Q: What surface does this 90-residue minibinder cover on its target, a RelE/ParE family toxin of a type II toxin-antitoxin system from an unclassified Novosphingobium?

Target: MPSFRITVAARYDLADIDDYSVERFGEEAAEAYARGLTEAFLFLTRYPLSGRLRPELPADTRCKTYRSHLIFYRFTDDTVFIQRILHHSQDAAAHLRP

Starting binder: MSKKEKRNKKKAKILKERVKEVFEEAAKKSDPKKAKEIKKAGKELDKKVEGSDDFSKVFRAVFRFIIRHPNLQEVDLAKIFEGEEKLRKQ

Computed backbone of the complex, before any changes:
């Protein structure tokens, strides 16, 4: 079964999302959002090609929507690499440069 | 105890068991220096969750621990979190 890994950058994105969610909407809402993100990551391990290919981004980056955020990921070597988790108002190219 | 409460406790138990299993597996396949880091982190997380039978509290602790420890890339996150999904299919 494919696995997923969350890059260092994406872990900081998750921390920022969690902090914002707690501050704005409270612990229960933040937990529900975090659970939904985790379920989306698991979904991608089962259907890794389900995200929209973004040819303007490096290295076969794909994008999957979860509520207000876009999950940018790659699939290689039987592993989904969660690269960034950006609010859909953000500039993906600026945040996905090495 | 209601069916909902029983399922909640079962989910919490599974998540706690998966954390132990996955951190142990990651440590076994890592070099000694990294294995020491993984074991220390695993013990810390086990302590944070051992007192709770509530899935929401256990999940929150695990999730926040993982996102605050970006250096634990050897830990198989899918294996930790897949237990809830398998219960839904049963």

A: It covers a strand and two helices, where the target's nonpolar Phe4, Ile6, Leu14 and Ala34 lie among charged residues such as Asp18, Glu27, Glu31 and Arg35. The binder mainly uses its third and fourth helices and the loop between them. Every structure and change in binding here is predicted, not measured. Each trial makes substitutions in the binder, starting from the running best, and is compared with it.

Q: How does S56A+R60V change predicted binding?

A: It erodes it greatly. Binder Ser56 loses its hydrogen bond to target Glu31, and Val60 cannot keep arginine's salt bridge to target Glu27. Binder Phe59 also slips off target Glu31 and Ala34. Neither substitution can be blamed alone.

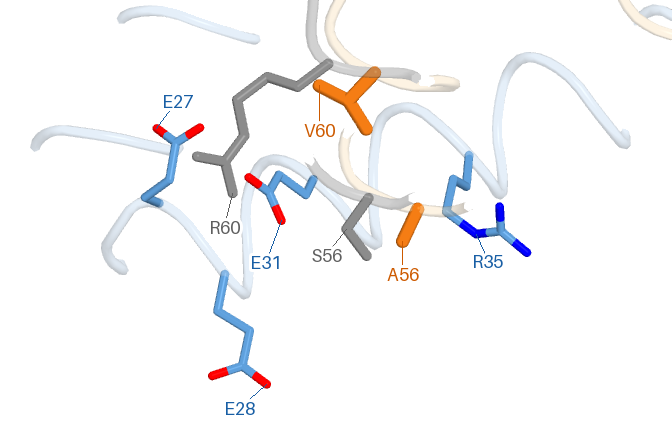
R60V+S56A near target Glu27, Glu31 and Arg35, with old side chains gray, new ones orange and target residues blue. In every panel, a dashed line is a polar contact in that particular model; the text counts only contacts that most of the models share.

Q: Will the target be bound less tightly after S56H+F81S?

A: Yes, far less tightly in the prediction. Binder His56 still hydrogen-bonds to target Glu31, but Ser81 only grazes target Thr38, where the phenylalanine ring rested. Losing that nonpolar bulk is a plausible cause.

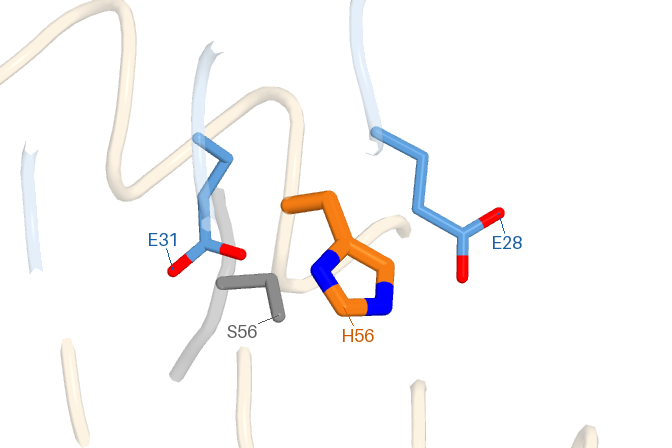
S56H beside target Glu28 and Glu31.

Q: Might I67L+L77R be expected to bind more poorly?

A: Yes, much poorer binding is expected, and the binder cannot be placed reliably. Beforehand, its Ile67 sits against target Leu14 and Ala15, and its Leu77 against target Phe4 and Ile6. Altered branching at the first patch or a charge at the second could be responsible.

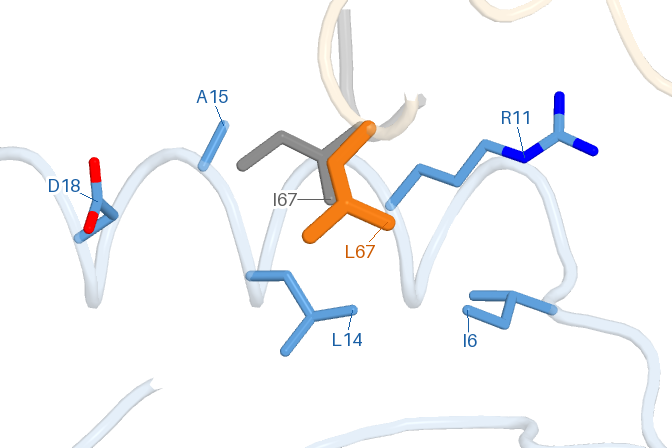
I67L with target Arg11, Leu14 and Ala15.

Q: Does Q73L+E85V leave binding intact?

A: Yes, predicted binding is essentially untouched, so the starting design remains the running best. The binder's loop gives up a hydrogen bond to the backbone of target Ile6, and position 85 trades a salt bridge with target Arg46 for contact with Glu39. Neither polar link seems essential.

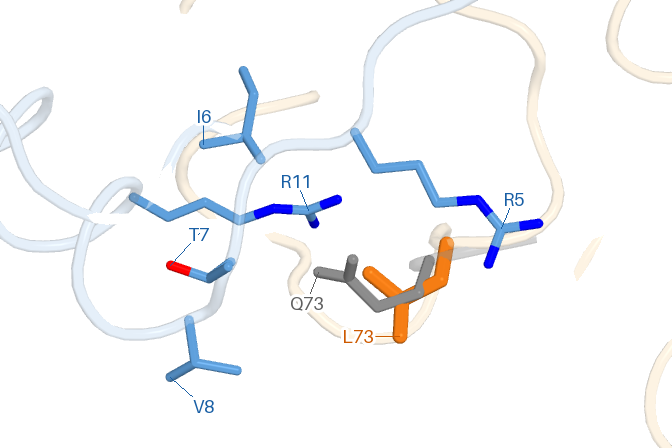
Q73L near target Arg5, Ile6 and Arg11.

Q: Does F59I+F63D+L77F weaken or strengthen the grip?

A: It sharply weakens the modelled grip, and the binder shifts. Its Phe63 had covered target Leu14 and Ala34, whereas Asp63 lies by target Arg35 and Thr38. Binder Ile59 retains only target Arg35, and Phe77 leaves the target's strand for Arg11. A carboxylate probably suits the nonpolar patch poorly, though all three substitutions may contribute.

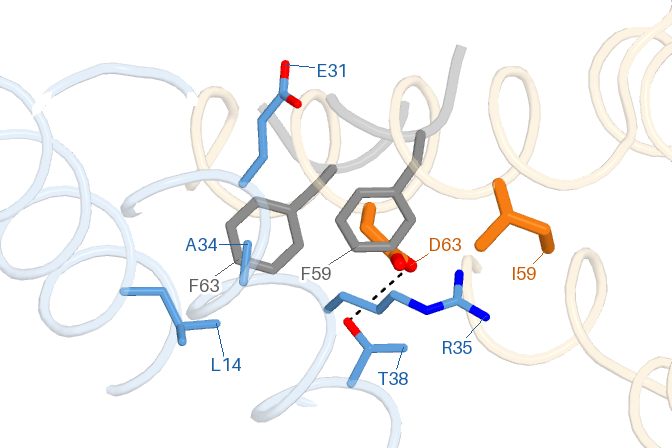
F63D+F59I with target Leu14, Ala34, Arg35 and Thr38.

Q: Is F63Y+E85R expected to enhance or reduce affinity?

A: It is expected to enhance it, and becomes the running best. Binder Tyr63 keeps a ring on target Ala34 while exchanging Leu14 for Thr38. Binder Arg85 reaches target Leu42, although it puts a positive charge near the former salt-bridge partner, Arg46. Like-charge pairings of binder Glu84 with target Glu39 and binder Lys89 with target Arg46 disappear, which may help.

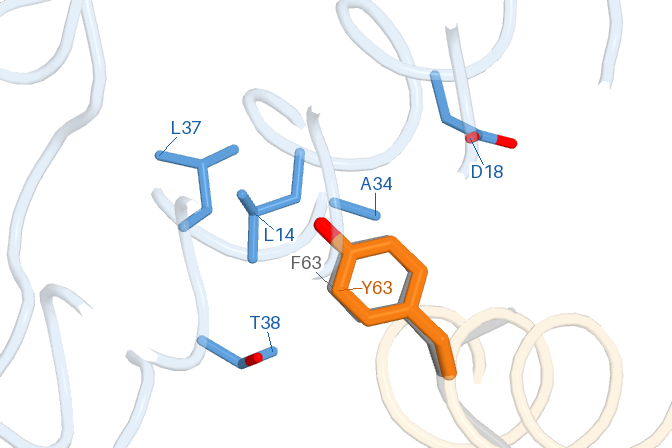
F63Y among target Leu14, Ala34 and Thr38.

Q: What does R60A+Y63D do to binding?

A: It severely erodes predicted binding, leaving no dependable placement. The binder loses the arginine that paired with target Glu27 and Glu31 and the ring that covered Ala34 and Thr38. Aspartate at 63 again accompanies a large loss, though never alone.

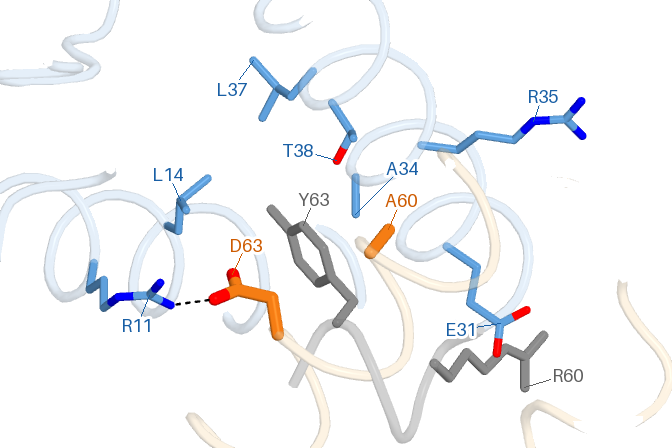
Y63D+R60A with target Glu31, Ala34 and Thr38.

Q: Will the target be held less tightly after R64E+E74L?

A: Yes, less tightly, as computed. Binder Arg64 forms salt bridges with target Asp18 and Glu27, while Glu64 brings a negative charge beside Asp18, suggesting repulsion. Leu74, in the binder's loop, only brushes target Arg5.

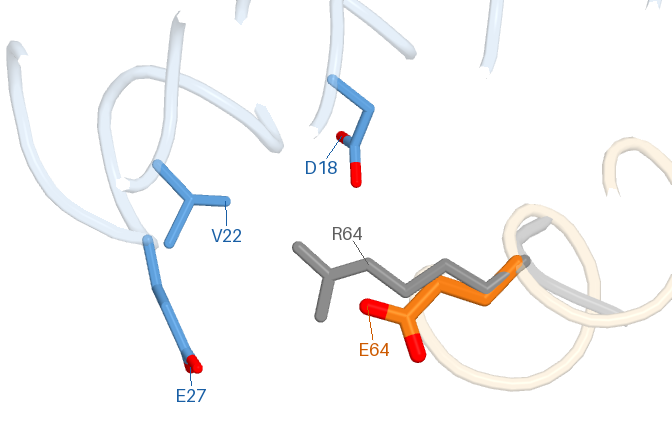
R64E near target Asp18, Val22 and Glu27.

Q: Might A78V+R85Y bind more poorly?

A: No, predicted binding is similar, and the pair is not kept. Binder Val78 reaches target Phe41, Leu42 and Thr45, and binder Tyr85 hydrogen-bonds to target Thr38 and the Arg35 backbone. The binder's loop loses hydrogen bonds to target Arg11 and Ser3, perhaps cancelling those gains.

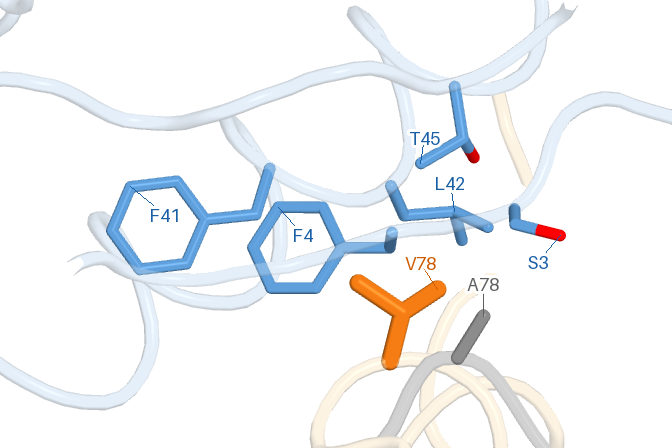
A78V with target Phe4, Phe41, Leu42 and Thr45.

Q: Does S56G+R60K+Q73N preserve binding?

A: Yes, modelled binding is about the same, and the running best stands. Binder Lys60 keeps the salt bridge to target Glu27, and binder Asn73 leans on target Arg5. Glycine loses serine's hydrogen bond to target Glu31, so that bond appears dispensable here.

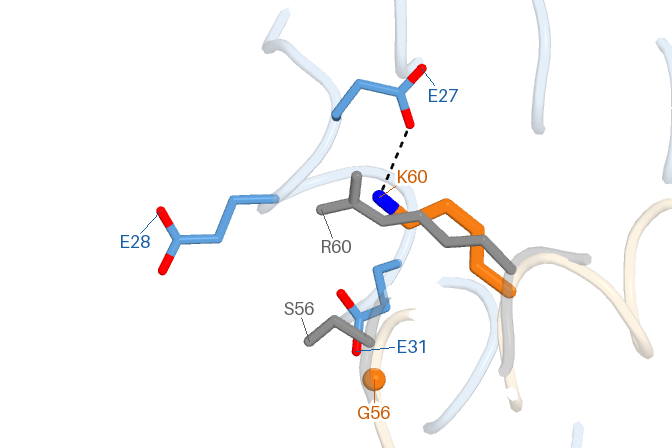
R60K+S56G beside target Glu27, Glu28 and Glu31.

Q: Would F59Y+R60H+D76A loosen or tighten the grip?

A: It loosens the predicted grip considerably. Binder His60 makes hydrogen bonds to target Asp18 and Glu27 but no salt bridges. Of phenylalanine's target partners, binder Tyr59 keeps just Arg35, and alanine at 76 drops the hydrogen bond to target Ser3. Binder Tyr63 and Leu77 also lose some packing, so the damage may be distributed.

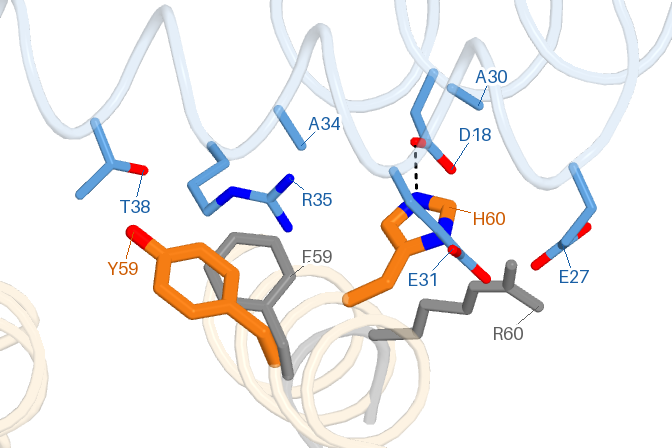
R60H+F59Y with target Asp18, Glu27, Glu31 and Arg35.

Q: Is L15F+R60M expected to raise or lower affinity?

A: It is expected to raise it, and both substitutions carry forward. Binder Met60 abandons the salt bridges and lies against target Glu31 and Ala34, while binder Arg68 gains a salt bridge to target Asp18. A long, flexible, nonpolar chain may fit this spot well. Binder Phe15, in the first helix, has no stable target contact, but could contribute indirectly.

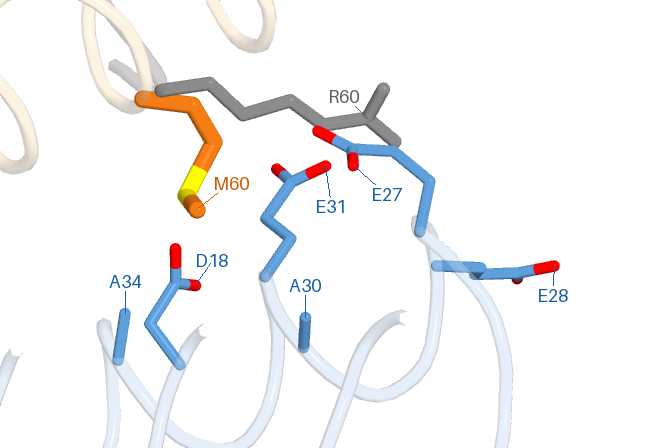
R60M near target Glu27, Glu31 and Ala34.

Q: How does P70S+L77F+F81H alter binding?

A: It erodes predicted binding. Binder Ser70 only skims target Val8, where proline nestled. Binder His81 hydrogen-bonds to target Thr38 but loses Phe4 and Leu42, while binder Phe77 preserves leucine's strand contacts. Reduced nonpolar coverage is a likely explanation.

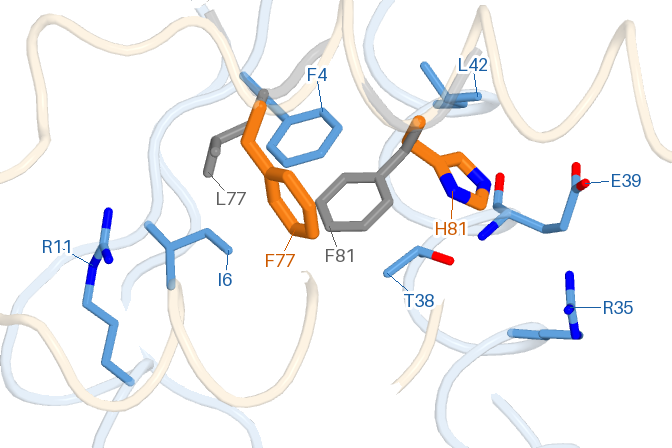
F81H+L77F with target Phe4, Ile6, Thr38 and Leu42.

Q: Will binding be less tight after F55L+R88K?

A: No, it is predicted to be about equally tight, and neither is retained. Binder position 55 has little target contact with either side chain. Binder Lys88 stays against target Arg35 but lacks arginine's salt bridge to target Glu39, apparently at little cost.

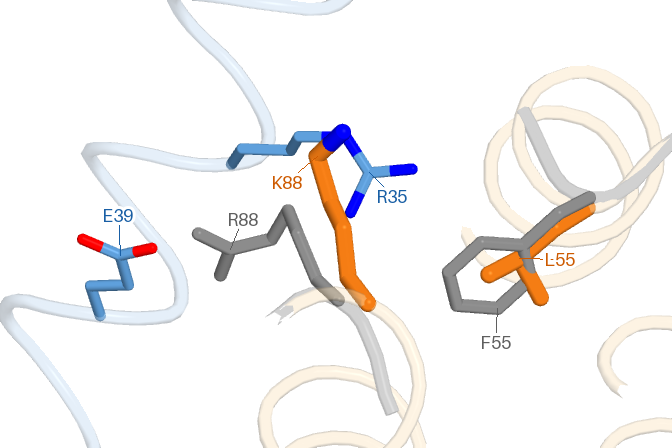
R88K+F55L beside target Arg35 and Glu39.

Q: Might poorer binding be expected from K57A+V75L+A78L?

A: No, better binding is expected, making this the running best. Binder Leu78 lies against target Met1 and Phe4, suitable partners for a larger nonpolar chain. In the binder's loop, Pro70 gains contact with target Arg11 and Tyr12, and the backbone of binder Leu72 hydrogen-bonds to that arginine. Binder Ala57 and Leu75 make no lasting target contact, yet may share the credit.

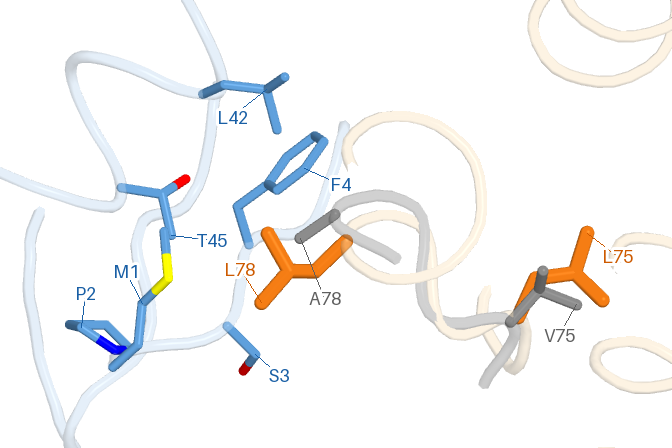
A78L+V75L with target Met1, Ser3 and Phe4.

Q: Does I67S+E84D leave binding intact?

A: No, it badly impairs predicted binding, and the binder's placement becomes uncertain. Its Ile67 had covered target Leu14 and Ala15, which small, polar serine probably cannot do. Shortening binder Glu84 could also strain its salt bridge with target Arg35.

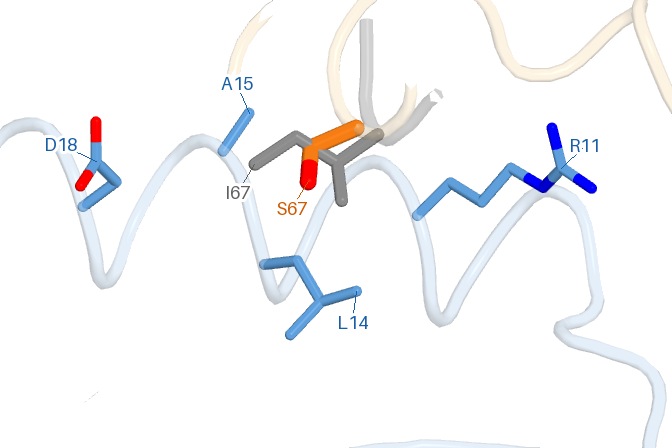
I67S near target Leu14, Ala15 and Asp18.

Q: Does F59Y+L72F+R88H strengthen or weaken the hold on the target?

A: It greatly weakens the computed hold. Binder Tyr59 adds a hydrogen bond to target Thr38, but position 72 loses its backbone bond to target Arg11, and position 88 its salt bridge to target Glu39. Binder Pro70 also leaves target Val8, Arg11 and Tyr12, suggesting a disturbed loop.

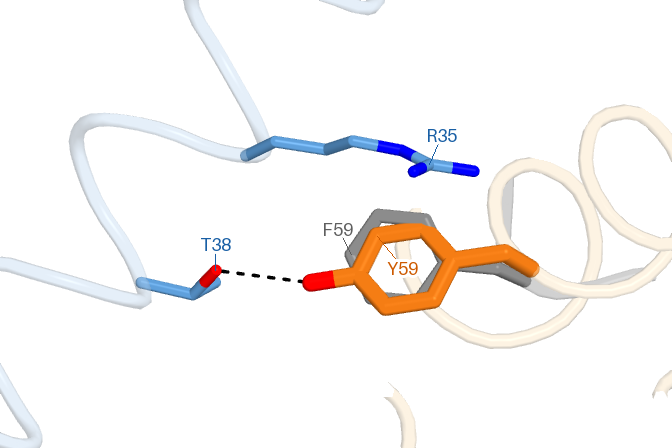
F59Y beside target Arg35 and Thr38.

Q: Is R64K+E82T expected to enhance or reduce affinity?

A: It is expected to reduce it sharply. Binder Lys64 touches target Asp18 without arginine's salt bridges to Asp18 and Glu27, so positive charge alone may not suffice. Binder position 82 also trades a salt bridge with target Arg46 for contact with Thr38 and Leu42, leaving the cause unresolved.

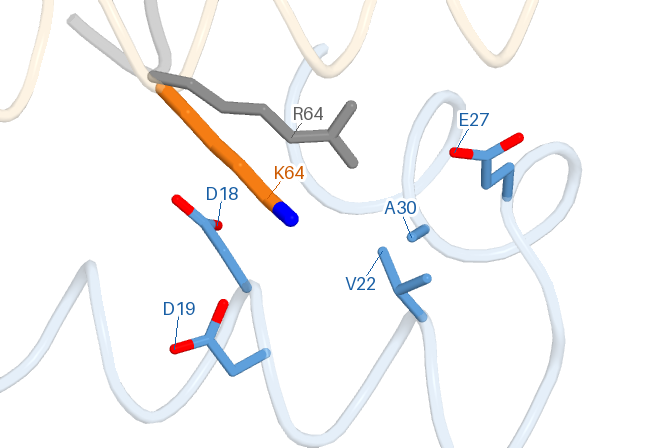
R64K with target Asp18, Asp19 and Glu27.

Q: Which design is best overall?

A: The one carrying L15F+K57A+R60M+F63Y+V75L+A78L+E85R. It is predicted to bind far better than the start, with a confidently modelled interface.

Final binder: MSKKEKRNKKKAKIFKERVKEVFEEAAKKSDPKKAKEIKKAGKELDKKVEGSDDFSAVFMAVYRFIIRHPNLQELDLLKIFEGERKLRKQ

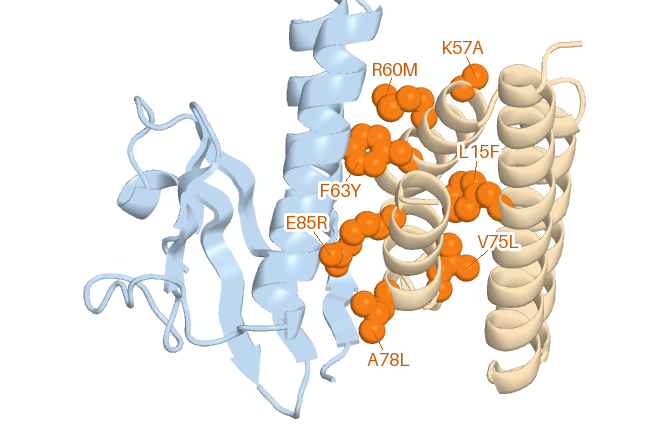
The final complex, with the target pale blue, the binder pale orange and side chains that differ from the start as orange spheres.

Q: What does this target want from a binder?

A: The predictions favor continuous nonpolar coverage bordered by matching charges, though grouped substitutions make each preference an inference. On the binder's third helix, they favor phenylalanine at 59 against target Arg35, methionine at 60 and an aromatic ring at 63 over target Ala34, and isoleucine at 67 on target Leu14 and Ala15. Binder arginines at 64 and 68 complement the acidic patch of target Asp18, Asp19 and Glu27.

In the binder's loop, they favor Pro70 and backbone hydrogen bonds to target Arg11. On its fourth helix, they favor Leu77, Leu78 and Phe81 gathered around target Phe4. Binder positions 55, 73 and 85 appear more forgiving.

The predictions argue against aspartate at 63, glutamate or lysine at 64, and polar or charged side chains at 67, 77 and 81. Even conservative changes, such as tyrosine at 59 or leucine at 67, appear only in designs predicted to bind much worse.